# Mutations in a nanobody against a Leptospira DUF86 domain-containing protein

The starting design is a 125-residue nanobody (VHH) whose CDR loops sit against a helical surface of a DUF86 domain-containing protein from Leptospira. Nothing here is measured in a lab: the structures and the effect of each mutation are all computed predictions.

Target sequence: MFAEFLFYCKELEKFIYQNQIQEFEENSQDAFFAEQFLEMIHKESLKIPASEKAKYPKVPWKKIDSFWQEDLARAYEYIDRRALYSICAHEIPRIIKEWK

Starting nanobody: QVQLQESGGGLVQAGGSLRLSCTTSGFTDGIYIMSWFRQAPGEEREFVGAISNRLRFTDYADSVEGRFTISRDNAKNTFYLQMNSLKTEDTAVYYCARTNRLSRKYLRSGEGGVWGQGTQVTVSS

This is the structural model for those sequences.
């Protein structure tokens, strides 16, 4: 039930680590791919029943299900690159750890 | 190991269409980019376009945008290059290549990727 959700989370973590990404430059290809990973994580999260999500209360399901709308300040296709990096480099690894 | 095989090359008149296929064998765990490159005699290898196996991503060189389309059929482990409105300058050996790194260093260069043997496309006037 969580297999595809976790797959994309782990692939995003790998993407950040393997490319030694420490920040996103404006309009960089790294940021574009990071957004694509988050889009897939968001879509897979929407397929998970609320009853199953309740089993993992430390996962920020509200943020994920809103595509991190409040964090990313999405206006006129603008995305806060620092918030994007923090989600990808810090939040996603913490989410993965909930499946031990 | 992963192996790639191109097919569908041949001779076609200018203005015509041709579809190339790239079949991958072997398993893959992860997200990768399948790219098409081409090389005319005496020239360096040129990026044509790319598609991800799992992400919503495509990329095209300016010289082919609007004329070429890359697609995939995951059930057949096959990627396609549909070439329309062909020009004589499209004559080249076409290669598919696959990379597991999603980095701008590797996206349009094909560095570190697995490559097919190529298929000849000849566009006559």
């Amino acid at each position: 039930m969580f297999a595809e959700f976790l797959f994309y989370c782990k692939e995003l973590e790998k993407f950040i680590y393997q490319n030694q990404i420490q920040e996103f430059e404006e309009n960089s290809q790294d940021a574009f791919f990071a957004e694509q990973f988050l889009e897939m994580i968001h879509k897979e999260s929407l397929k998970i029943p609320a009853s199953e999500k309740a089993k993992y209360p430390k996962v920020p399901w509200k943020k994920i299900d809103s595509f991190w709308q409040e964090d990313l300040a999405r206006a006129y296709e603008y995305i806060d690159r620092r918030a994007l990096y923090s989600i990808c480099a810090h939040e996603i690894p913490r989410i993965i750890k909930e499946w031990k | 190991q992963v192996q790639l095989q191109e097919s569908g090359g041949g001779l076609v008149q200018a203005g015509g269409s041709l579809r190339l296929s790239c079949t991958t064998s072997g398993f893959t765990d992860g997200i990768y980019i399948m790219s098409w490159f081409r090389q005319a005699p005496g020239e360096e290898r040129e990026f044509v376009g790319a598609i991800s196996n799992r992400l919503r991503f495509t990329d095209y060189a300016d010289s082919v945008e609007g004329r070429f389309t890359i697609s995939r059929d995951n059930a057949k482990n096959t990627f396609y290059l549909q070439m329309n409105s062909l020009k004589t300058e499209d004559t080249a050996v076409y290669y598919c290549a696959r990379t597991n790194r999603l980095s701008r260093k590797y996206l349009r260069s094909g560095e570190g990727g697995v490559w097919g043997q190529g298929t000849q496309v000849t566009v006559s006037s």

Numbering runs sequentially along each chain and follows no antibody scheme. In CDR1, I31 rests against target F7, Y8, E11 and F37, with a backbone hydrogen bond to E11, while binder I33 meets target F33. In CDR2, R54 forms a salt bridge with target E4, lies against F7 and Y8, and hydrogen bonds to Y8. Binder L55 covers target F33, Q36 and F37. Binder R56 holds target Q36 through packing and a backbone hydrogen bond and pairs with E39, and binder F57 leans on target F32 and F33.

In CDR3, L102 sits among target F15, F33 and F37, and binder L107 contacts target Q29 and F33. Binder R101 hydrogen bonds to the backbone of target Q18, and binder R104 forms a salt bridge with target E25. Each mutant is built from, and compared with, the best design so far, called the reference.

Mutant 1. G30R, in CDR1, is predicted to bind worse than the starting design. The glycine only grazes target F7 and E11, whereas the arginine brings a positive charge close to target K14. Repulsion between the two is a likely cause, and the starting design remains the reference.

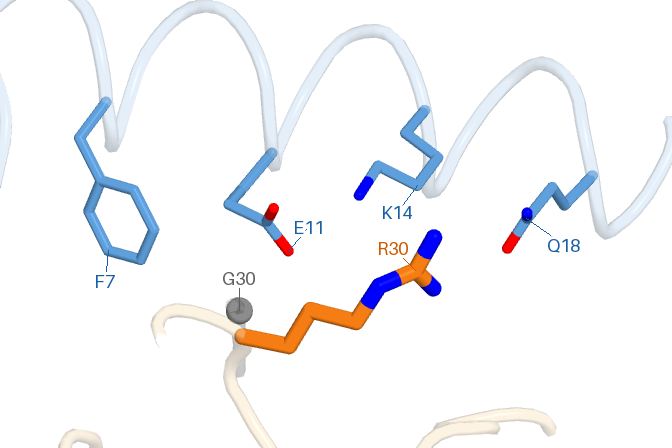
G30R, with the old residue in gray, the new side chain in orange and target F7, E11, K14 and Q18 in blue. The close-ups each come from a single predicted structure, whose polar contacts are dashed; a bond that most other predictions lack is treated as absent in the text.

Mutant 2. L55Y with R56K, both in CDR2, is expected to be a much weaker binder. The prediction cannot place this mutant reliably, so its contacts are unknown. Tyrosine may be too bulky for the leucine's place against target F33, Q36 and F37, or lysine may substitute poorly at target Q36 and E39. The effects cannot be separated, and neither mutation is kept.

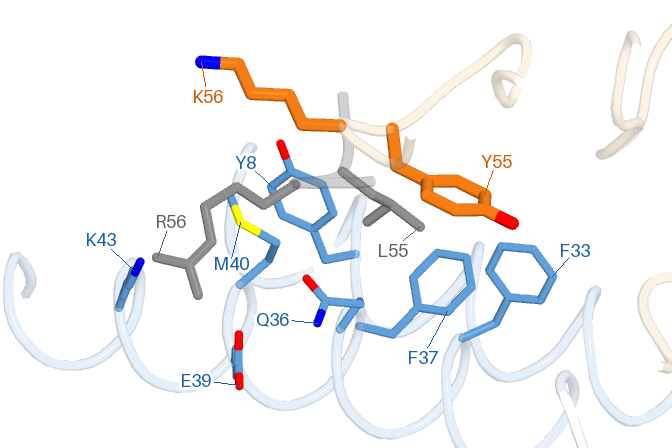
L55Y and R56K, with target Y8, F33, Q36, F37, E39, M40 and K43.

Mutant 3. I31V, in CDR1, comes out ahead in the prediction and becomes the reference. Valine retains the packing against target F7, E11 and F37 and the backbone hydrogen bond to E11, but no longer reaches Y8. The salt bridge from binder R104 to target E25 also disappears. Lost contacts do not explain a gain, though a branched side chain one carbon smaller may fit this aromatic patch with less strain.

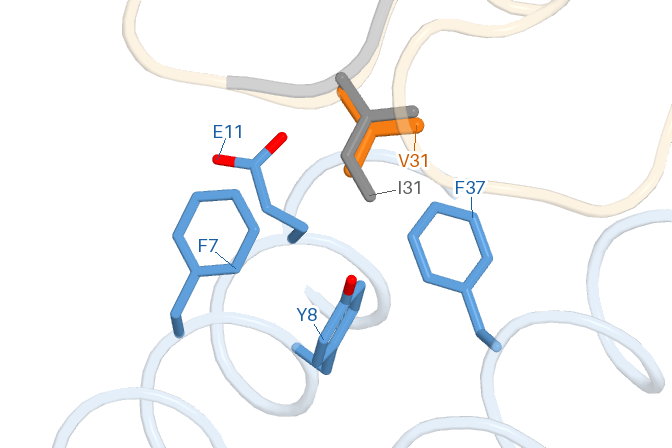
I31V beside target F7, Y8, E11 and F37.

Mutant 4. G30R, now alongside V31, is predicted to be severely damaging and is dropped. The arginine again trades glycine's light touch on target F7 and E11 for a position near the like charge of K14. This time binder R101 also loses its hydrogen bond to the backbone of target Q18, which may add to the penalty.

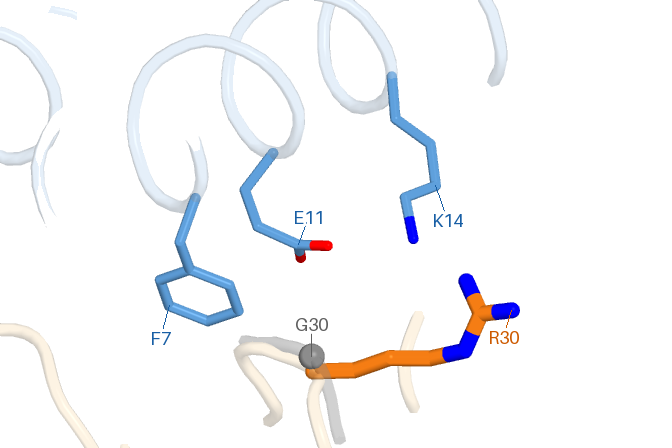
G30R near target F7, E11 and K14.

Mutant 5. G30Y in CDR1 with L102M in CDR3 falls far behind in the prediction, and no dependable binding mode emerges. In the reference, G30 just brushes the target while L102 nestles among target F15, F33 and F37. A large ring in place of glycine could disturb the fit, as could a more flexible chain among those phenylalanines. Neither can be blamed alone, and the reference stands.

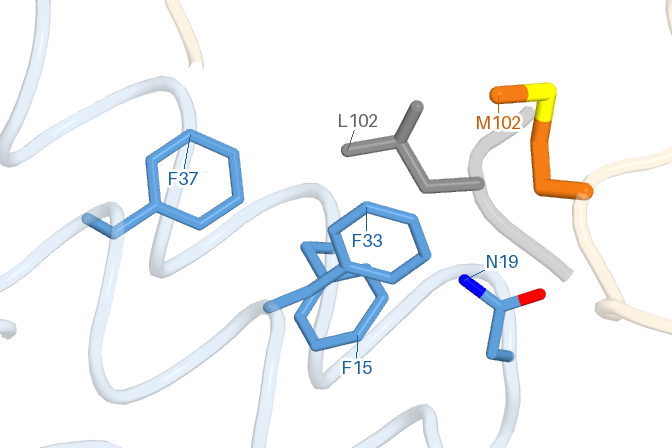
L102M, with the mutant laid onto the reference pose, beside target F15, N19, F33 and F37.

Mutant 6. S103N, in CDR3, is predicted to be tolerated, with essentially no change. Serine makes only glancing contact with target N19, and asparagine is similarly loose against N19 and F33. One small polar residue seems about as useful as the other at this fringe of the interface, so S103 stays.

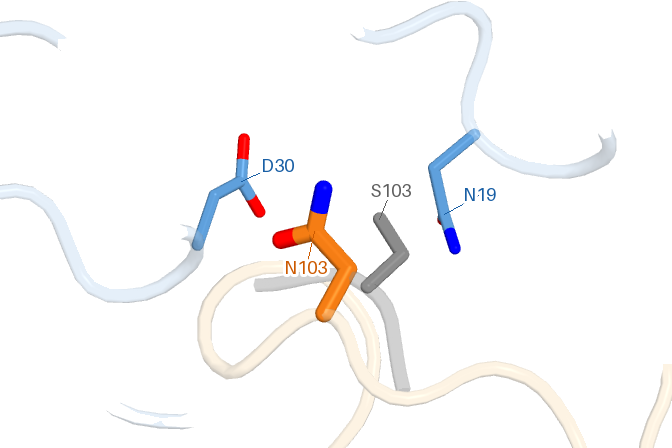
S103N with target N19 and D30.

Mutant 7. R56P, in CDR2, is expected to give a stronger binder. Proline gives up the salt bridge to target E39, keeps the packing and backbone hydrogen bond with Q36, and adds contact with M40. Binder R54 gains a backbone hydrogen bond to target Y8, while binder L55 loses target F33 and binder R101 loses its bond to target Q18. The ring may hold the loop in a suitable shape while offering a nonpolar surface to the methionine. The reference now carries V31 and P56.

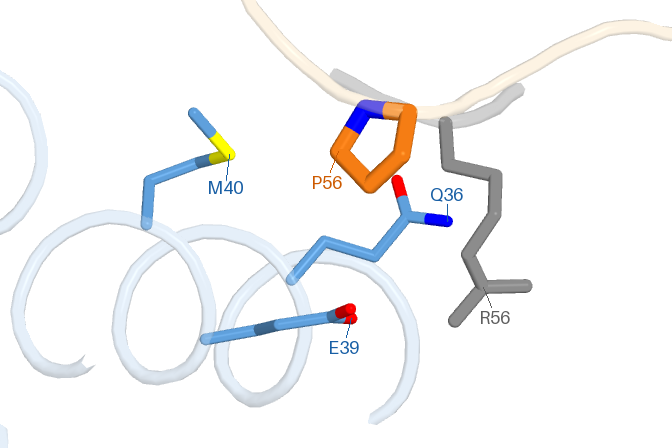
R56P beside target Q36, E39 and M40.

Mutant 8. V31Y, in CDR1, is predicted to bind far worse and is not kept. Valine fits against target F7, E11 and F37, but the tyrosine mutant has no trustworthy placement from which to read contacts. A site that favors valine over isoleucine probably has too little room for an aromatic ring.

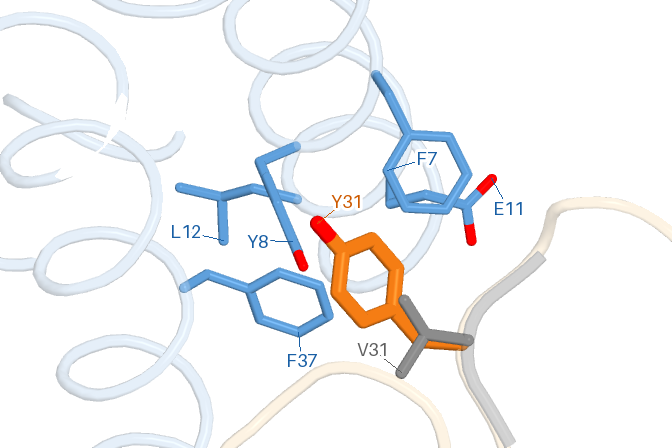
V31Y, with the mutant laid onto the reference pose, among target F7, Y8, E11, L12 and F37.

Mutant 9. V31L comes out far behind in the prediction. Leucine still meets target E11 and F37, but loses F7 and the backbone hydrogen bond to E11. It branches one carbon farther from the backbone than valine or isoleucine, which suggests that this site needs a particular compact shape as well as hydrophobicity. V31 stays.

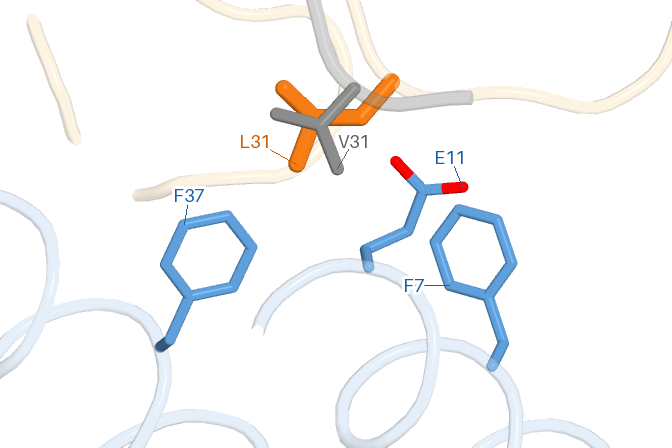
V31L against target F7, E11 and F37.

Mutant 10. F57Y, in CDR2, leaves predicted binding about the same. Either ring lies against target F32 and F33, and the added hydroxyl finds no evident partner. Binder L55 and L107 both pick up contact with target F33, without a net benefit. The reference keeps F57.

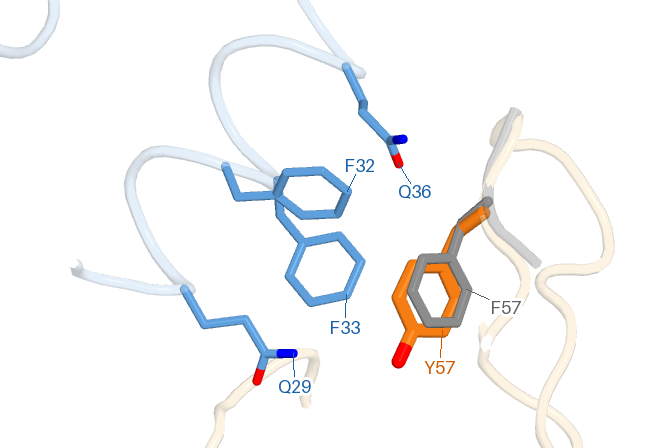
F57Y with target Q29, F32, F33 and Q36.

Mutant 11. Y32F in CDR1 with P56D in CDR2 is predicted to be damaging, and neither is carried forward. Binder position 32 has no consistent contact with the target in either form. Aspartate at 56 keeps the backbone hydrogen bond to target Q36 but loses proline's packing against Q36 and M40. A short, charged side chain plausibly suits that spot less well, although an effect of Y32F within the nanobody cannot be excluded.

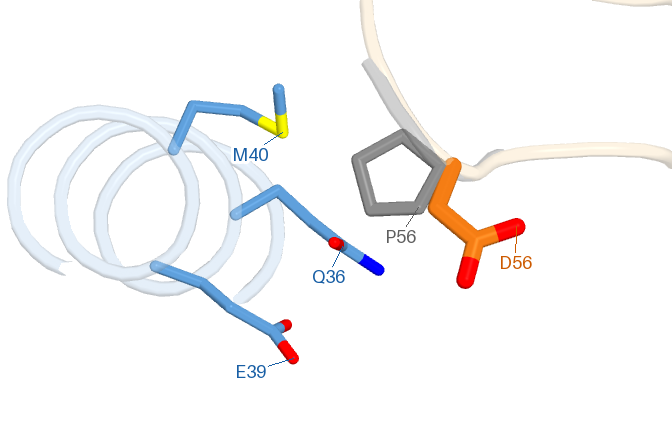
P56D beside target Q36, E39 and M40.

Mutant 12. G30M in CDR1 with S103Y in CDR3 is expected to be a much weaker binder. The nanobody shifts on the target, and methionine skims target Q18 where glycine skimmed F7 and E11. Neither serine nor tyrosine at 103 holds a lasting contact. Added bulk in either loop may force the move, but the pair does not show which. The reference is unchanged.

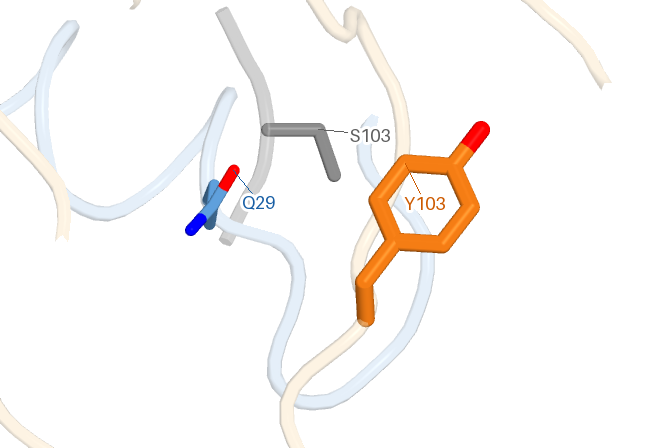
S103Y near target Q29, with the reference binder laid onto the mutant's pose.

Mutant 13. P56L is predicted to bind worse. Leucine preserves the backbone hydrogen bond to target Q36 but does not pack against Q36 or M40, and binder R54 loses its backbone hydrogen bond to target Y8. Since leucine is also nonpolar, proline's advantage probably lies in its ring and the way it shapes the loop. P56 stays.

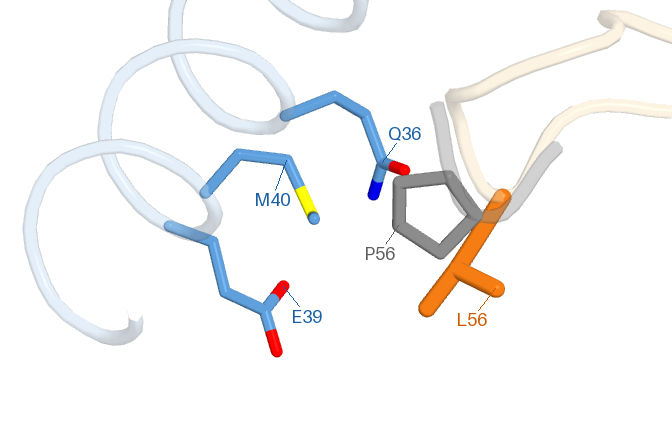
P56L with target Q36, E39 and M40.

Mutant 14. F57Y in CDR2 with L107I in CDR3 is predicted to be advantageous, and both join the reference. Tyrosine keeps the packing against target F32 and F33. L107 has no stable contact by this stage, whereas isoleucine lightly touches target F33, and binder R104 gains a backbone hydrogen bond to target Q29. F57Y alone is neutral in mutant 10, so the gain appears to need L107I, by itself or together with the tyrosine, perhaps through an adjustment of CDR3.

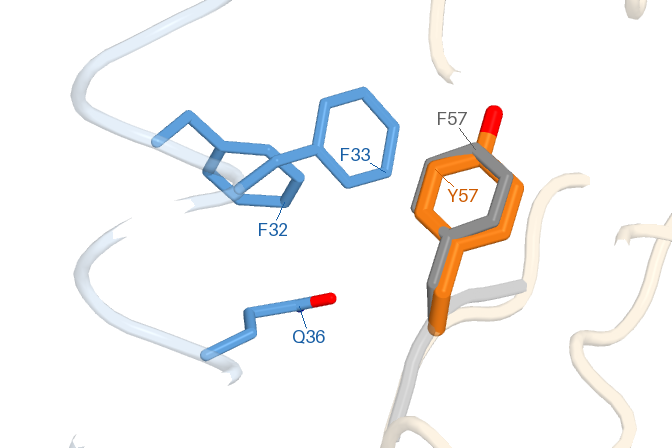
F57Y against target F32, F33 and Q36.

Mutant 15. R54Y in CDR2 with L102V in CDR3 trails the reference by a wide margin in the prediction and is set aside. Its position on the target is too uncertain to describe. Tyrosine cannot reproduce the arginine's salt bridge to target E4, and valine may be too short to span target F15, F33 and F37 as leucine does. Either or both could be responsible.

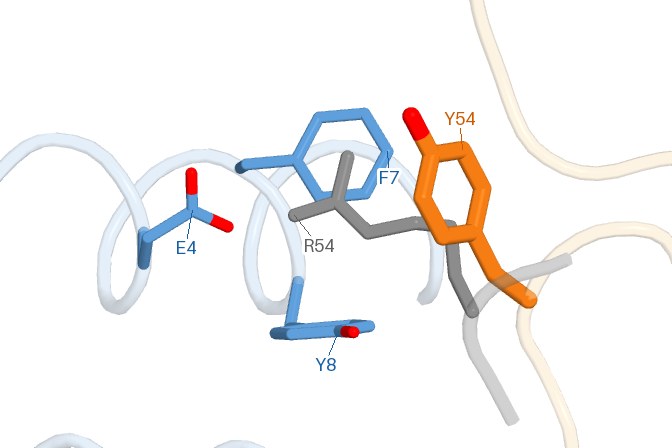
R54Y near target E4, F7 and Y8.

Mutant 16. P56G in CDR2 with S103T in CDR3 is predicted to bind much worse, so neither is kept. Glycine only grazes target Q36, losing the hydrogen bond there and the contact with M40, while threonine loses serine's faint touch on target Q29 and F33. Binder I33 gains contact with target F33, but binder R54 loses its backbone hydrogen bond to target Y8. A looser CDR2 would agree with the other results at 56, though S103T may contribute.

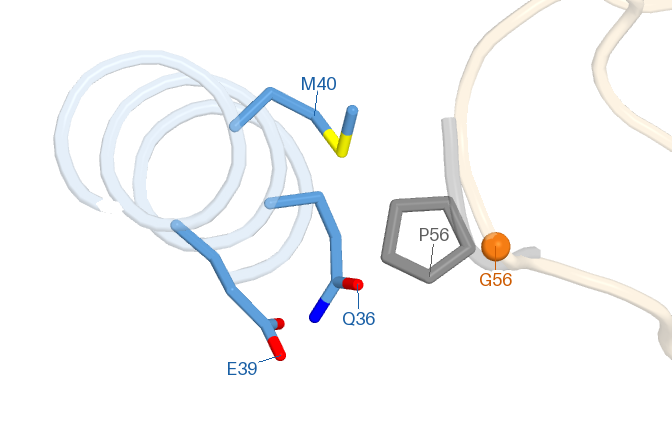
P56G beside target Q36, E39 and M40.

Mutant 17. R54Y on its own is expected to make a far weaker binder. Tyrosine still lies against target F7 and Y8, but the salt bridge to E4 and the hydrogen bonding to Y8 are gone. New packing of binder I33, L55 and I107 against target F33 does not compensate. The arginine's charge and polar bonds therefore seem central to its role, and R54 stays.

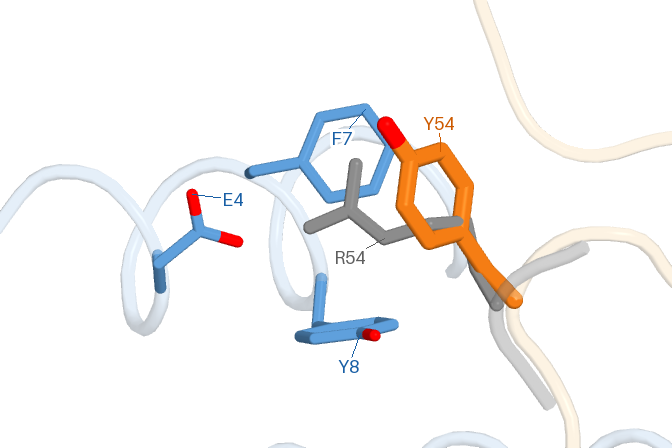
R54Y with target E4, F7 and Y8.

Mutant 18. Y57S, in CDR2, is predicted to be highly damaging and is dropped. Serine still contacts target F32 but loses F33. It hydrogen bonds to target Q36 through backbone and side chain, while binder P56 loses its own backbone bond to that residue. The new polar bonds apparently cannot replace a ring spread across both phenylalanines.

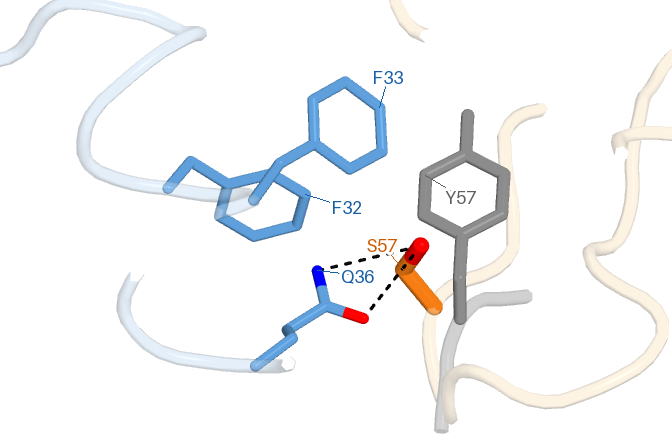
Y57S beside target F32, F33 and Q36.

The best design of the series is mutant 14, which carries I31V, R56P, F57Y and L107I. It is predicted to bind far better than the starting design, and its interface is modelled with confidence.

Final nanobody: QVQLQESGGGLVQAGGSLRLSCTTSGFTDGVYIMSWFRQAPGEEREFVGAISNRLPYTDYADSVEGRFTISRDNAKNTFYLQMNSLKTEDTAVYYCARTNRLSRKYIRSGEGGVWGQGTQVTVSS

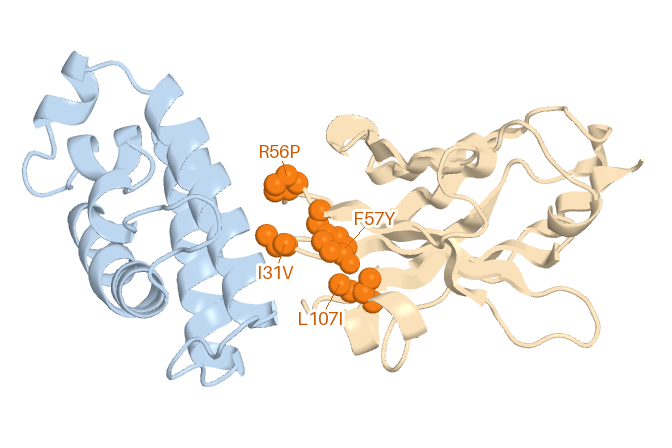
The whole final complex, with the target in pale blue, the binder in pale orange and the side chains that differ from the start as orange spheres.

The predictions favor a binder that covers the target's aromatic helical surface with closely fitted side chains and secures them with polar bonds. Binder position 31 does best with a compact valine against target F7, E11 and F37. Position 54 needs arginine's combination of packing, a salt bridge to target E4 and hydrogen bonding to Y8. Position 56 favors proline against target Q36 and M40, even at the cost of a salt bridge, and position 57 wants an aromatic ring, phenylalanine or tyrosine, over target F32 and F33.

Binder L55, against target Q36 and F37, and binder L102, among target F15, F33 and F37, complete the nonpolar contact. Leucine is the cautious choice at both, although their replacements appear only in double mutants. At the edge, I107 is favored in the company of Y57, with a backbone hydrogen bond from binder R104 to target Q29, and position 103 accepts serine or asparagine.

The predictions argue against a positive charge at binder position 30, near target K14, and more tentatively against any bulky replacement for that glycine. They also disfavor leucine or tyrosine at 31, giving up the arginine at 54 or the proline at 56, and exchanging the ring at 57 for a small polar side chain.